Antibody Fv designs against a CsbD-like protein from Lipirellulaceae

The starting design was an antibody Fv set against a largely helical CsbD-like domain-containing protein from Lacipirellulaceae. All structures and binding effects described here were predicted by computer, and none was measured.

Target sequence: MSWDQIKREWAFVCQRVLLTWGKLSEDDLAFIGGDRARFIDLYEQRYGGGKARAGERIDEFAMRLTSRPQNMDRAACR

Starting design: VH: EVQLVESGGGLVQPGGSLRLSCAASGFSIFSPVLHWVRQAPGKGLEWVAAIILVDGNTYYADSVKGRFTISADTSKNTAYLQMNSLRAEDTAVYYCSRRNSKDNSRVWGQGTLVTVSS VL: DIQMTQSPSSLSASVGDRVTITCRASQDIGIALAWYQQKPGKAPKLLIYSASRLASGVPSRFSGSRSGTDFTLTISSLQPEDFATYYCQQSNSNTRTFGQGTKVEIK

A model of the two together, with the target as the first chain:
């Protein structure tokens, strides 16, 4: 998914983020709100390793959301 | 070290107004949401409101919508709960709470008592 | 509005017992569920967030699990300090809802 799509579909994406990264909380996700820069900043704060690595991990996650076959991707009601 | 301190509780008549404060110290932008939670004497916990401190976006429980307003002054590291049209069922200890900036624990204030009584 | 129903309302158990408390959401909330402990006269303490993840400083005898809209807090071996009231809280949307609480009493 593009970052514009992630921002619009943030309620759906949140569940995937919680399942992926255990150090992120629901309050963290409310702050992120689908914004890539905020996601990087908070990820780095929780996991360390610098902004470049955080960006790589987050962009890989975003690409998996956009690379799924469309007929198998059922967006959550939220 | 991180700390939250509530103030502004007291006795007020039904229909009255009161403003609570939550002074924060030792927090960073990585503790981004402040919550108000209340507990009536001898009763369970009830979530009241939240604010995303950077954006000012606010959220309310149905029981308080239209009567309560959460706000923040980031220059003073203080959040507020303006309570209008108070009812007897609003009688409770009011807590503010934020995630710890450095780990996945939560920080709570000591609570402030609001009593709504004729 | 999402309702959270806890059971039981109270229970009595002995030190060393396995204790299970359940919470049911009125709709799908995914894993957006927390468990809190509260002792009399004290602020609540976060035990579990995201259904199954331990908060910092919480003993490993506490665990959480999910089956659909049913969530479970388990204390594997009850200790004297675990006498308290326990609350679940949903966090699936921008609002929050607590369950009504479960009081755990030591025999």

Numbering runs sequentially along each chain rather than by an antibody scheme. Binder residues carry VH or VL, and those without a prefix belong to the target.

In the starting model, VH His35, VH Arg106 and VL Arg96 converged on the acidic Asp27, while VL Ser91 hydrogen-bonded to Glu26. On one side, VH Phe30 lay against Asp41, Leu42 and Gln45, and VH Pro32 and VH Val54 covered Phe31. On the other, VL Ile31 rested on Leu18 and Leu19, while VL Arg53 and VL Tyr49 hydrogen-bonded to the backbone of Leu18 and Gly22, respectively.

1. With lysine in place of VL Asn92, the binder appeared in the prediction to match the starting design. This CDR-L3 asparagine had only grazed Gln15 and Arg78. The lysine hydrogen-bonded to the backbone of Arg74, lay against Ala75 and made a main-chain hydrogen bond with Ala76. These contacts were with the target's C-terminal loop, where the cost of ordering a flexible segment may have offset them. The mutation was not kept.

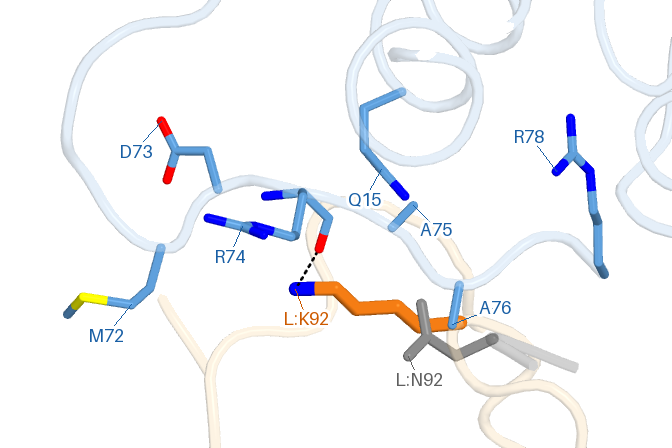
Lysine in place of VL Asn92 near Gln15, Arg74, Ala75, Ala76 and Arg78, with the old side chain gray, the new one orange and the target's residues blue. In every panel, a dashed line is a polar contact in that particular model; the description keeps to bonds found in a majority of the models.

2. Here valine in place of VH Ile52, together with lysine in place of VH Arg106, lowered predicted binding. The isoleucine in CDR-H2 had packed against Ala30, which the shorter valine hardly reached. The arginine in CDR-H3 had formed a salt bridge with Asp27, and the lysine failed to keep it despite having the same charge. Arginine's longer reach and broad guanidinium group may suit that carboxylate better, but either mutation could have caused the decline. Both were dropped.

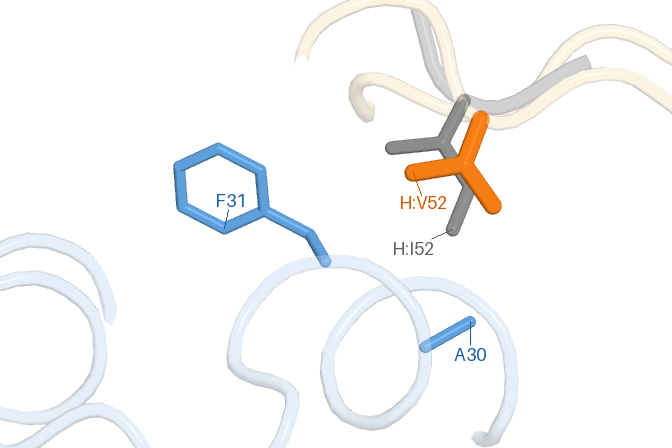
Valine in place of VH Ile52, shown with Ala30 and Phe31.

3. Introducing threonine in place of VH Asn104 increased the binder's predicted affinity for the target. The asparagine in CDR-H3 had made no lasting contact, and the threonine only brushed Lys23. Elsewhere, VH Pro32 gained contact with Asp28 and VH Val54 with Arg38, while VH Phe30 lost its packing on Asp41, Leu42 and Gln45. The contacts gave no clear explanation, although a β-branched residue might have steadied the loop. This became the best design so far.

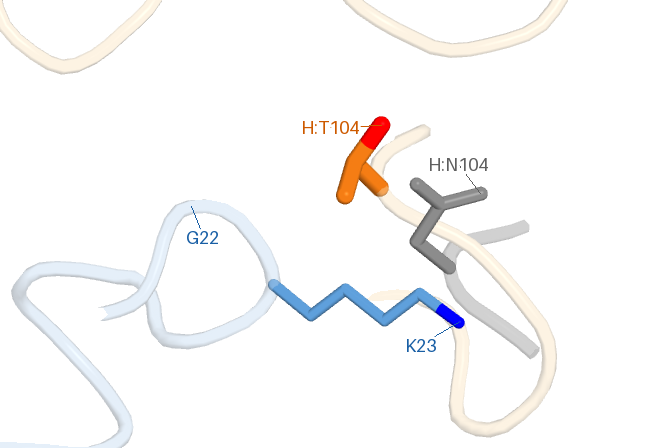
Threonine in place of VH Asn104, shown with Gly22 and Lys23.

4. With methionine in place of VL Tyr49, the binder was predicted to underperform the best design so far. The framework tyrosine had hydrogen-bonded to the backbone of Gly22, in the loop between two target helices. Methionine lay against Ser25 instead, and had no hydroxyl to offer that backbone. The exposed peptide groups of this loop probably favored a polar partner over nonpolar contact alone. The tyrosine stayed.

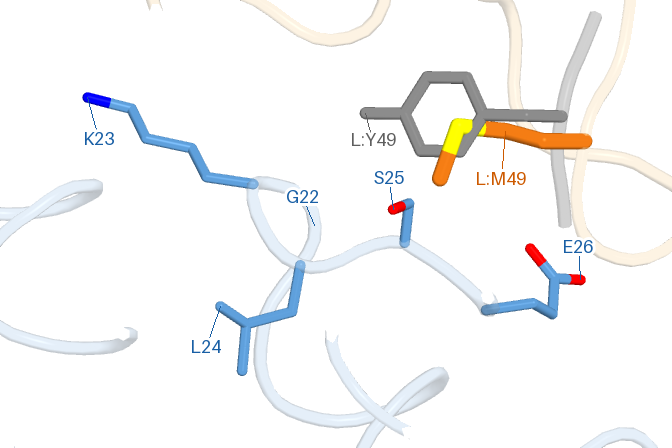
Methionine in place of VL Tyr49, shown with the target segment from Gly22 to Glu26.

5. Here lysine in place of VL Ser50 sharply lowered predicted binding. The small CDR-L2 serine had hydrogen-bonded to Glu26. The lysine gave that up, packed against Leu18 and reached the backbone of Leu18, Trp21, Gly22 and Leu24, while VL Ile29 lost its main-chain hydrogen bond to Gln15. The new bonds looked attractive, but burying a charged amine costs its hydration, and the longer side chain may have disturbed the fit nearby. The serine was retained.

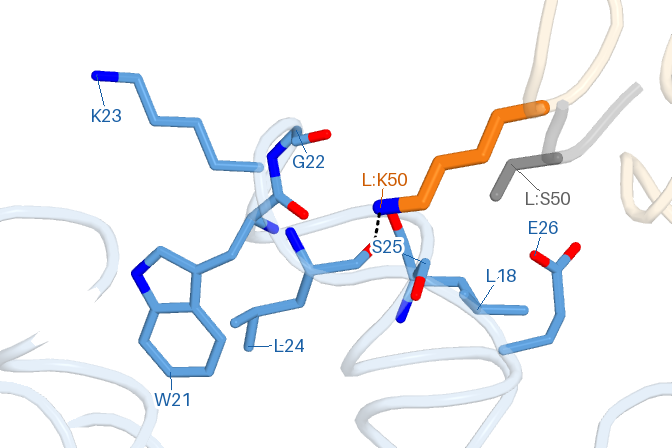
Lysine in place of VL Ser50, shown with Leu18 and the segment from Trp21 to Glu26.

6. Introducing isoleucine in place of VH Pro32 and threonine in place of VL Asn94 decreased predicted affinity. The CDR-H1 proline had fitted against Asp27, Asp28 and Phe31, whereas the isoleucine kept only a glancing contact with Phe31. In CDR-L3, the threonine turned a marginal contact with Arg78 into packing and a main-chain hydrogen bond. Losing the proline's compact fit plausibly outweighed that gain, though the two effects could not be separated. Neither mutation was carried forward.

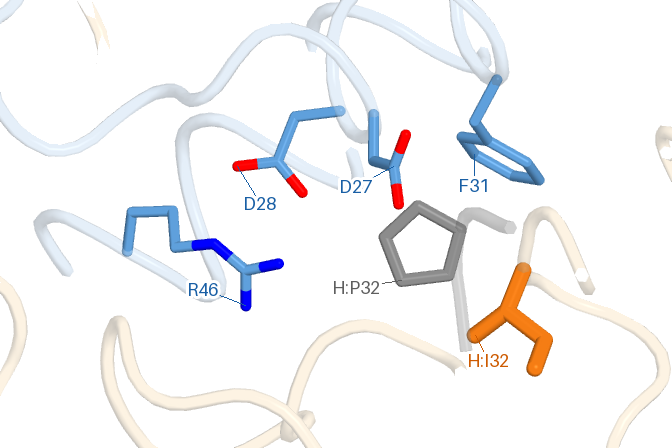
Isoleucine in place of VH Pro32, shown with Asp27, Asp28, Phe31 and Arg46.

7. With leucine in place of VL Ala32, the binder appeared in the model to outbind the best design so far. The CDR-L1 alanine had touched Glu26, while the larger leucine extended to Gln15 and Leu18, next to the patch held by VL Ile31. It probably filled spare room and buried more of this helix's nonpolar face. VH Phe30 also regained its packing on Asp41, Leu42 and Gln45, although some other VH contacts lapsed. Later designs carried the leucine along with VH Thr104.

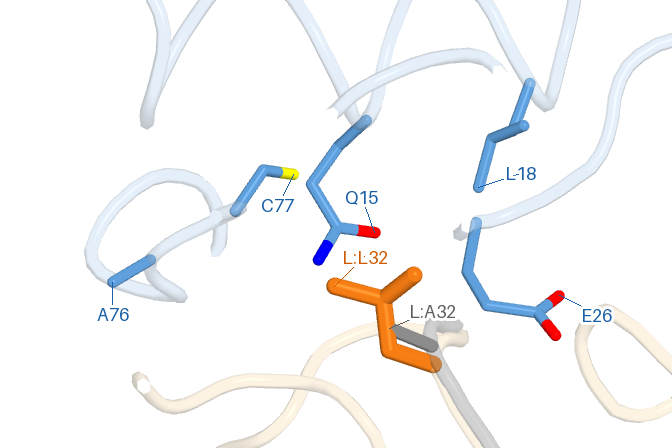
Leucine in place of VL Ala32, shown with Gln15, Leu18, Glu26, Ala76 and Cys77.

8. Here alanine in place of VH Phe30, combined with arginine in place of VL Ile31, greatly lowered predicted binding. The phenylalanine had spanned Phe31, Asp41, Leu42 and Gln45, with its backbone bonded to Arg46, and the alanine was left scarcely touching Phe31. The arginine preserved the main-chain bond to Gln15 but lost the isoleucine's packing on Leu18 and Leu19. Hydrophobic contact thus disappeared from both sides of the site, a likely cause of the fall, with each mutation's share unknown. Both were discarded.

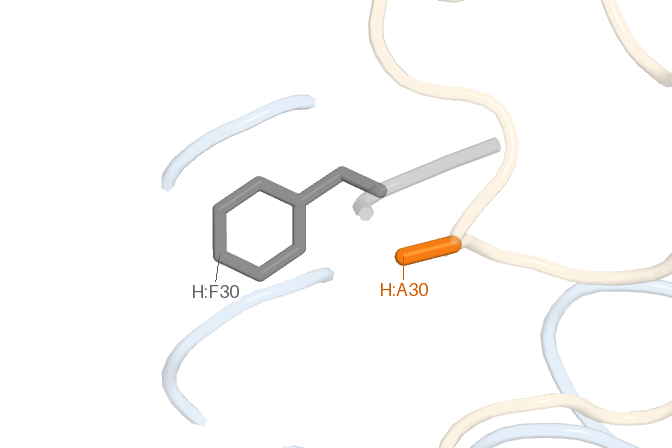
Alanine in place of VH Phe30, with the old binder laid onto the new pose and no target residue close enough to be drawn.

9. Introducing leucine in place of VH Pro32 decreased the binder's predicted affinity. Leucine packed against Phe31 as the proline had, but nearby VH Phe30 lost contact with Asp41 and Leu42 and its backbone bond to Arg46. Taken with the isoleucine in design 6, this suggested that a larger aliphatic group could not stand in for proline, whose ring may have held CDR-H1 in a suitable shape. The proline remained.

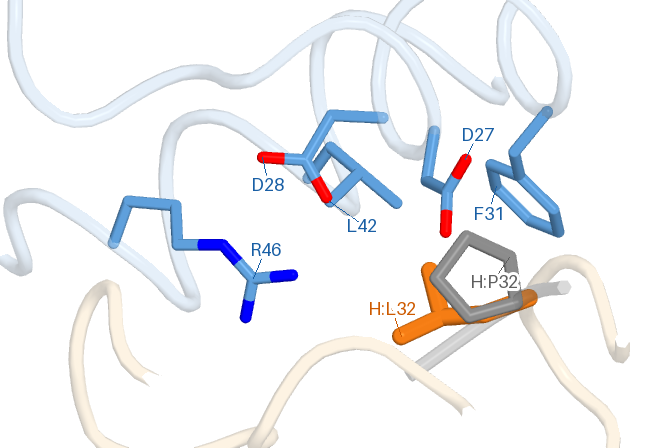
Leucine in place of VH Pro32, shown with Asp27, Asp28, Phe31, Leu42 and Arg46.

10. With glutamate in place of VH Tyr59, the binder was expected to underperform the best design so far. The CDR-H2 tyrosine had lain against Arg78, the target's last residue, and the glutamate formed a salt bridge with it instead. Meanwhile VH Arg106 lost a salt bridge with Glu26, and main-chain bonds to Arg46 and Gln15 disappeared. An ion pair at a chain end, probably exposed to water, may have been worth less than the aromatic contact it replaced. The mutation was set aside.

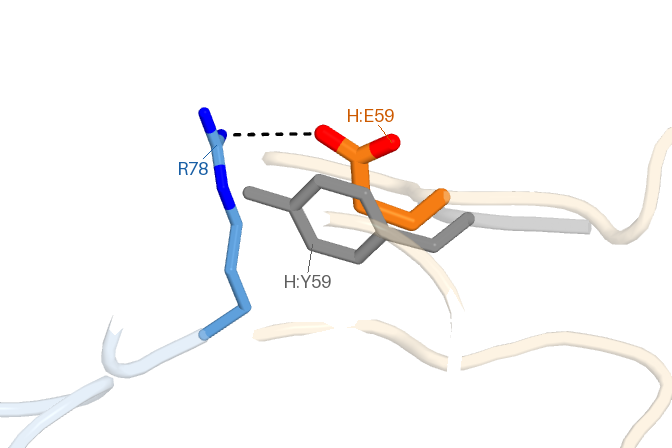
Glutamate in place of VH Tyr59, shown with Arg78.

11. Here tryptophan in place of VL Tyr49 lowered predicted binding. The larger ring spread across Lys23, Leu24 and Ser25 but did not reproduce the tyrosine's hydrogen bond to the Gly22 backbone. As with methionine, VL Arg53 also lost a bond to the backbone of Leu19. Both replacements traded hydrogen bonds for packing, which suggested that a well-placed hydroxyl mattered more here than surface area. Tyrosine was again kept.

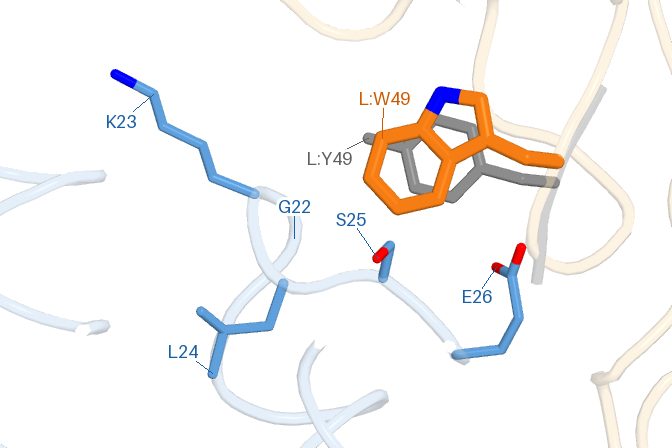
Tryptophan in place of VL Tyr49, shown with the segment from Gly22 to Glu26.

12. Introducing serine in place of VL Arg53 decreased predicted affinity by a wide margin. The CDR-L2 arginine had hydrogen-bonded to the backbone of Leu18 and Leu19 and rested on Gly22. Serine was too short for those bonds and only skimmed Gly22. Carbonyls at the C-terminal end of a helix lack partners within it and welcome a positively charged donor, so the arginine probably served as a cap. It was left in place.

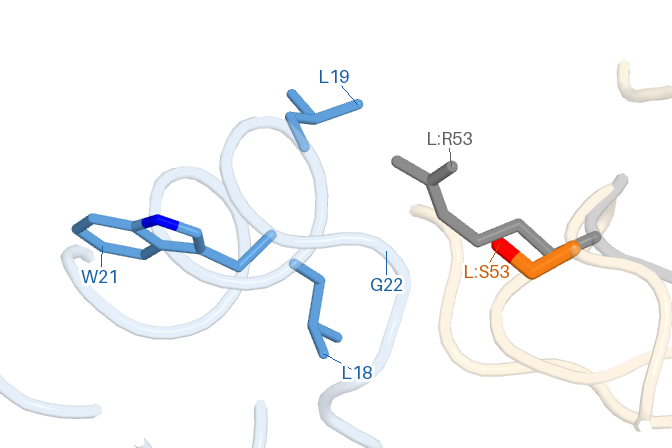
Serine in place of VL Arg53, shown with Leu18, Leu19, Trp21 and Gly22.

13. With proline in place of VH Phe30 and phenylalanine in place of VH Ser101, the binder was predicted to fall far short of the best design so far. The proline made no stable target contact, forfeiting the packing on Phe31, Asp41, Leu42 and Gln45 and the backbone bond to Arg46. The new ring in CDR-H3 did not compensate, touching Gln45 and Arg46 as faintly as the serine had. As in design 8, removal of VH Phe30 was a likely but unisolated cause. Neither mutation was kept.

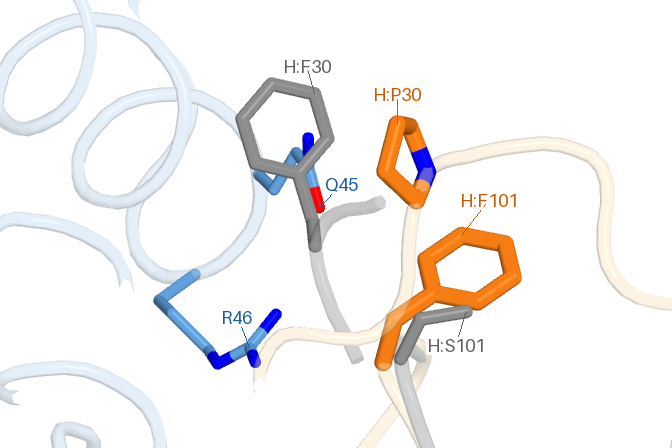
Proline in place of VH Phe30 and phenylalanine in place of VH Ser101 near Gln45 and Arg46, with the old binder laid onto the new pose.

14. Here phenylalanine in place of VL Leu33, together with glutamate in place of VL Thr95, raised predicted binding. Neither position, in CDR-L1 and CDR-L3 respectively, held a steady target contact before or after. Elsewhere, VH His35 regained its packing on Asp27 and VH Arg99 settled against Ser25. The effect was presumably indirect, perhaps through loop shape or overall charge, and could not be assigned to either mutation. Both entered the best design so far.

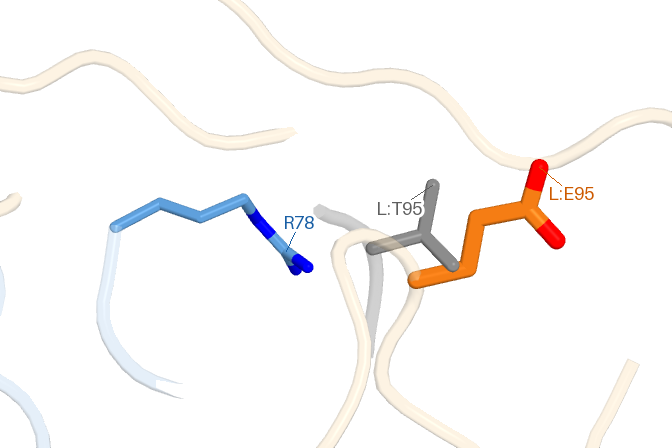
Glutamate in place of VL Thr95, shown with Arg78.

15. Introducing lysine in place of VL Ser93 increased the binder's predicted affinity. The CDR-L3 serine had lightly touched Ala75 and Arg78, and the lysine did no more than graze Arg78. VL Asp28 gained contact with Arg74, while VH Arg99 lost its packing on Ser25. The lysine's own contacts did not account for the improvement, which may have reflected a shift in how the target's tail lay against VL. The mutation was kept.

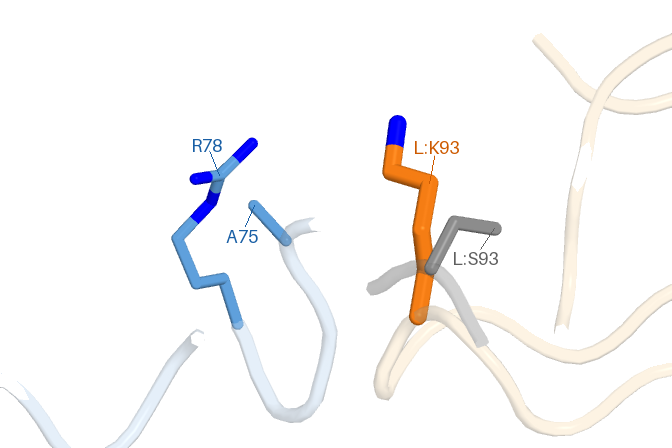
Lysine in place of VL Ser93, shown with Ala75 and Arg78.

Design 15 was the best overall, with a confidently modelled interface and far stronger predicted binding than the start. It carried VH Thr104, VL Leu32, VL Phe33, VL Lys93 and VL Glu95. Of these, only the leucine made substantial contact with the target, lying against Gln15 and Glu26 in the final model.

Final design: VH: EVQLVESGGGLVQPGGSLRLSCAASGFSIFSPVLHWVRQAPGKGLEWVAAIILVDGNTYYADSVKGRFTISADTSKNTAYLQMNSLRAEDTAVYYCSRRNSKDTSRVWGQGTLVTVSS VL: DIQMTQSPSSLSASVGDRVTITCRASQDIGILFAWYQQKPGKAPKLLIYSASRLASGVPSRFSGSRSGTDFTLTISSLQPEDFATYYCQQSNKNERTFGQGTKVEIK

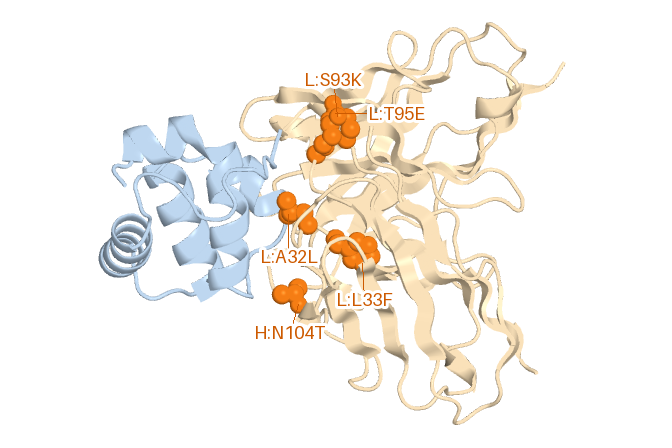
The whole final complex, with the target pale blue, the binder pale orange and the side chains that differ from the start shown as orange spheres.

The predictions favored a positively charged, polar center flanked by hydrophobic contacts. At the center, VH Arg106 paired with Glu26 and Asp27, supported at Asp27 by VL Arg96 and VH His35, though none of these was mutated alone. On one flank, the surface around Phe31 and Leu42 appeared to suit an aromatic ring at VH 30 and proline at VH 32, with VH Ile52 covering Ala30. On the other, the helix bearing Gln15, Leu18 and Leu19 favored aliphatic side chains at VL 31 and VL 32. The end of that helix and the following loop called for well-placed hydrogen-bond donors, namely arginine at VL 53 and tyrosine at VL 49, with a small serine at VL 50.

The predictions argued against stripping either hydrophobic flank, shortening VL Arg53, putting lysine at VL 50, or exchanging the VL Tyr49 hydroxyl for more packing. The target's tail lay along VL Asp28, VL Asn92 and VL Asn94 in the final model, but mutations that added direct bonds to it brought no evident gain. The favored designs preserved the existing anchors, filled the space beside Leu18 and otherwise changed loop positions with little or no direct contact.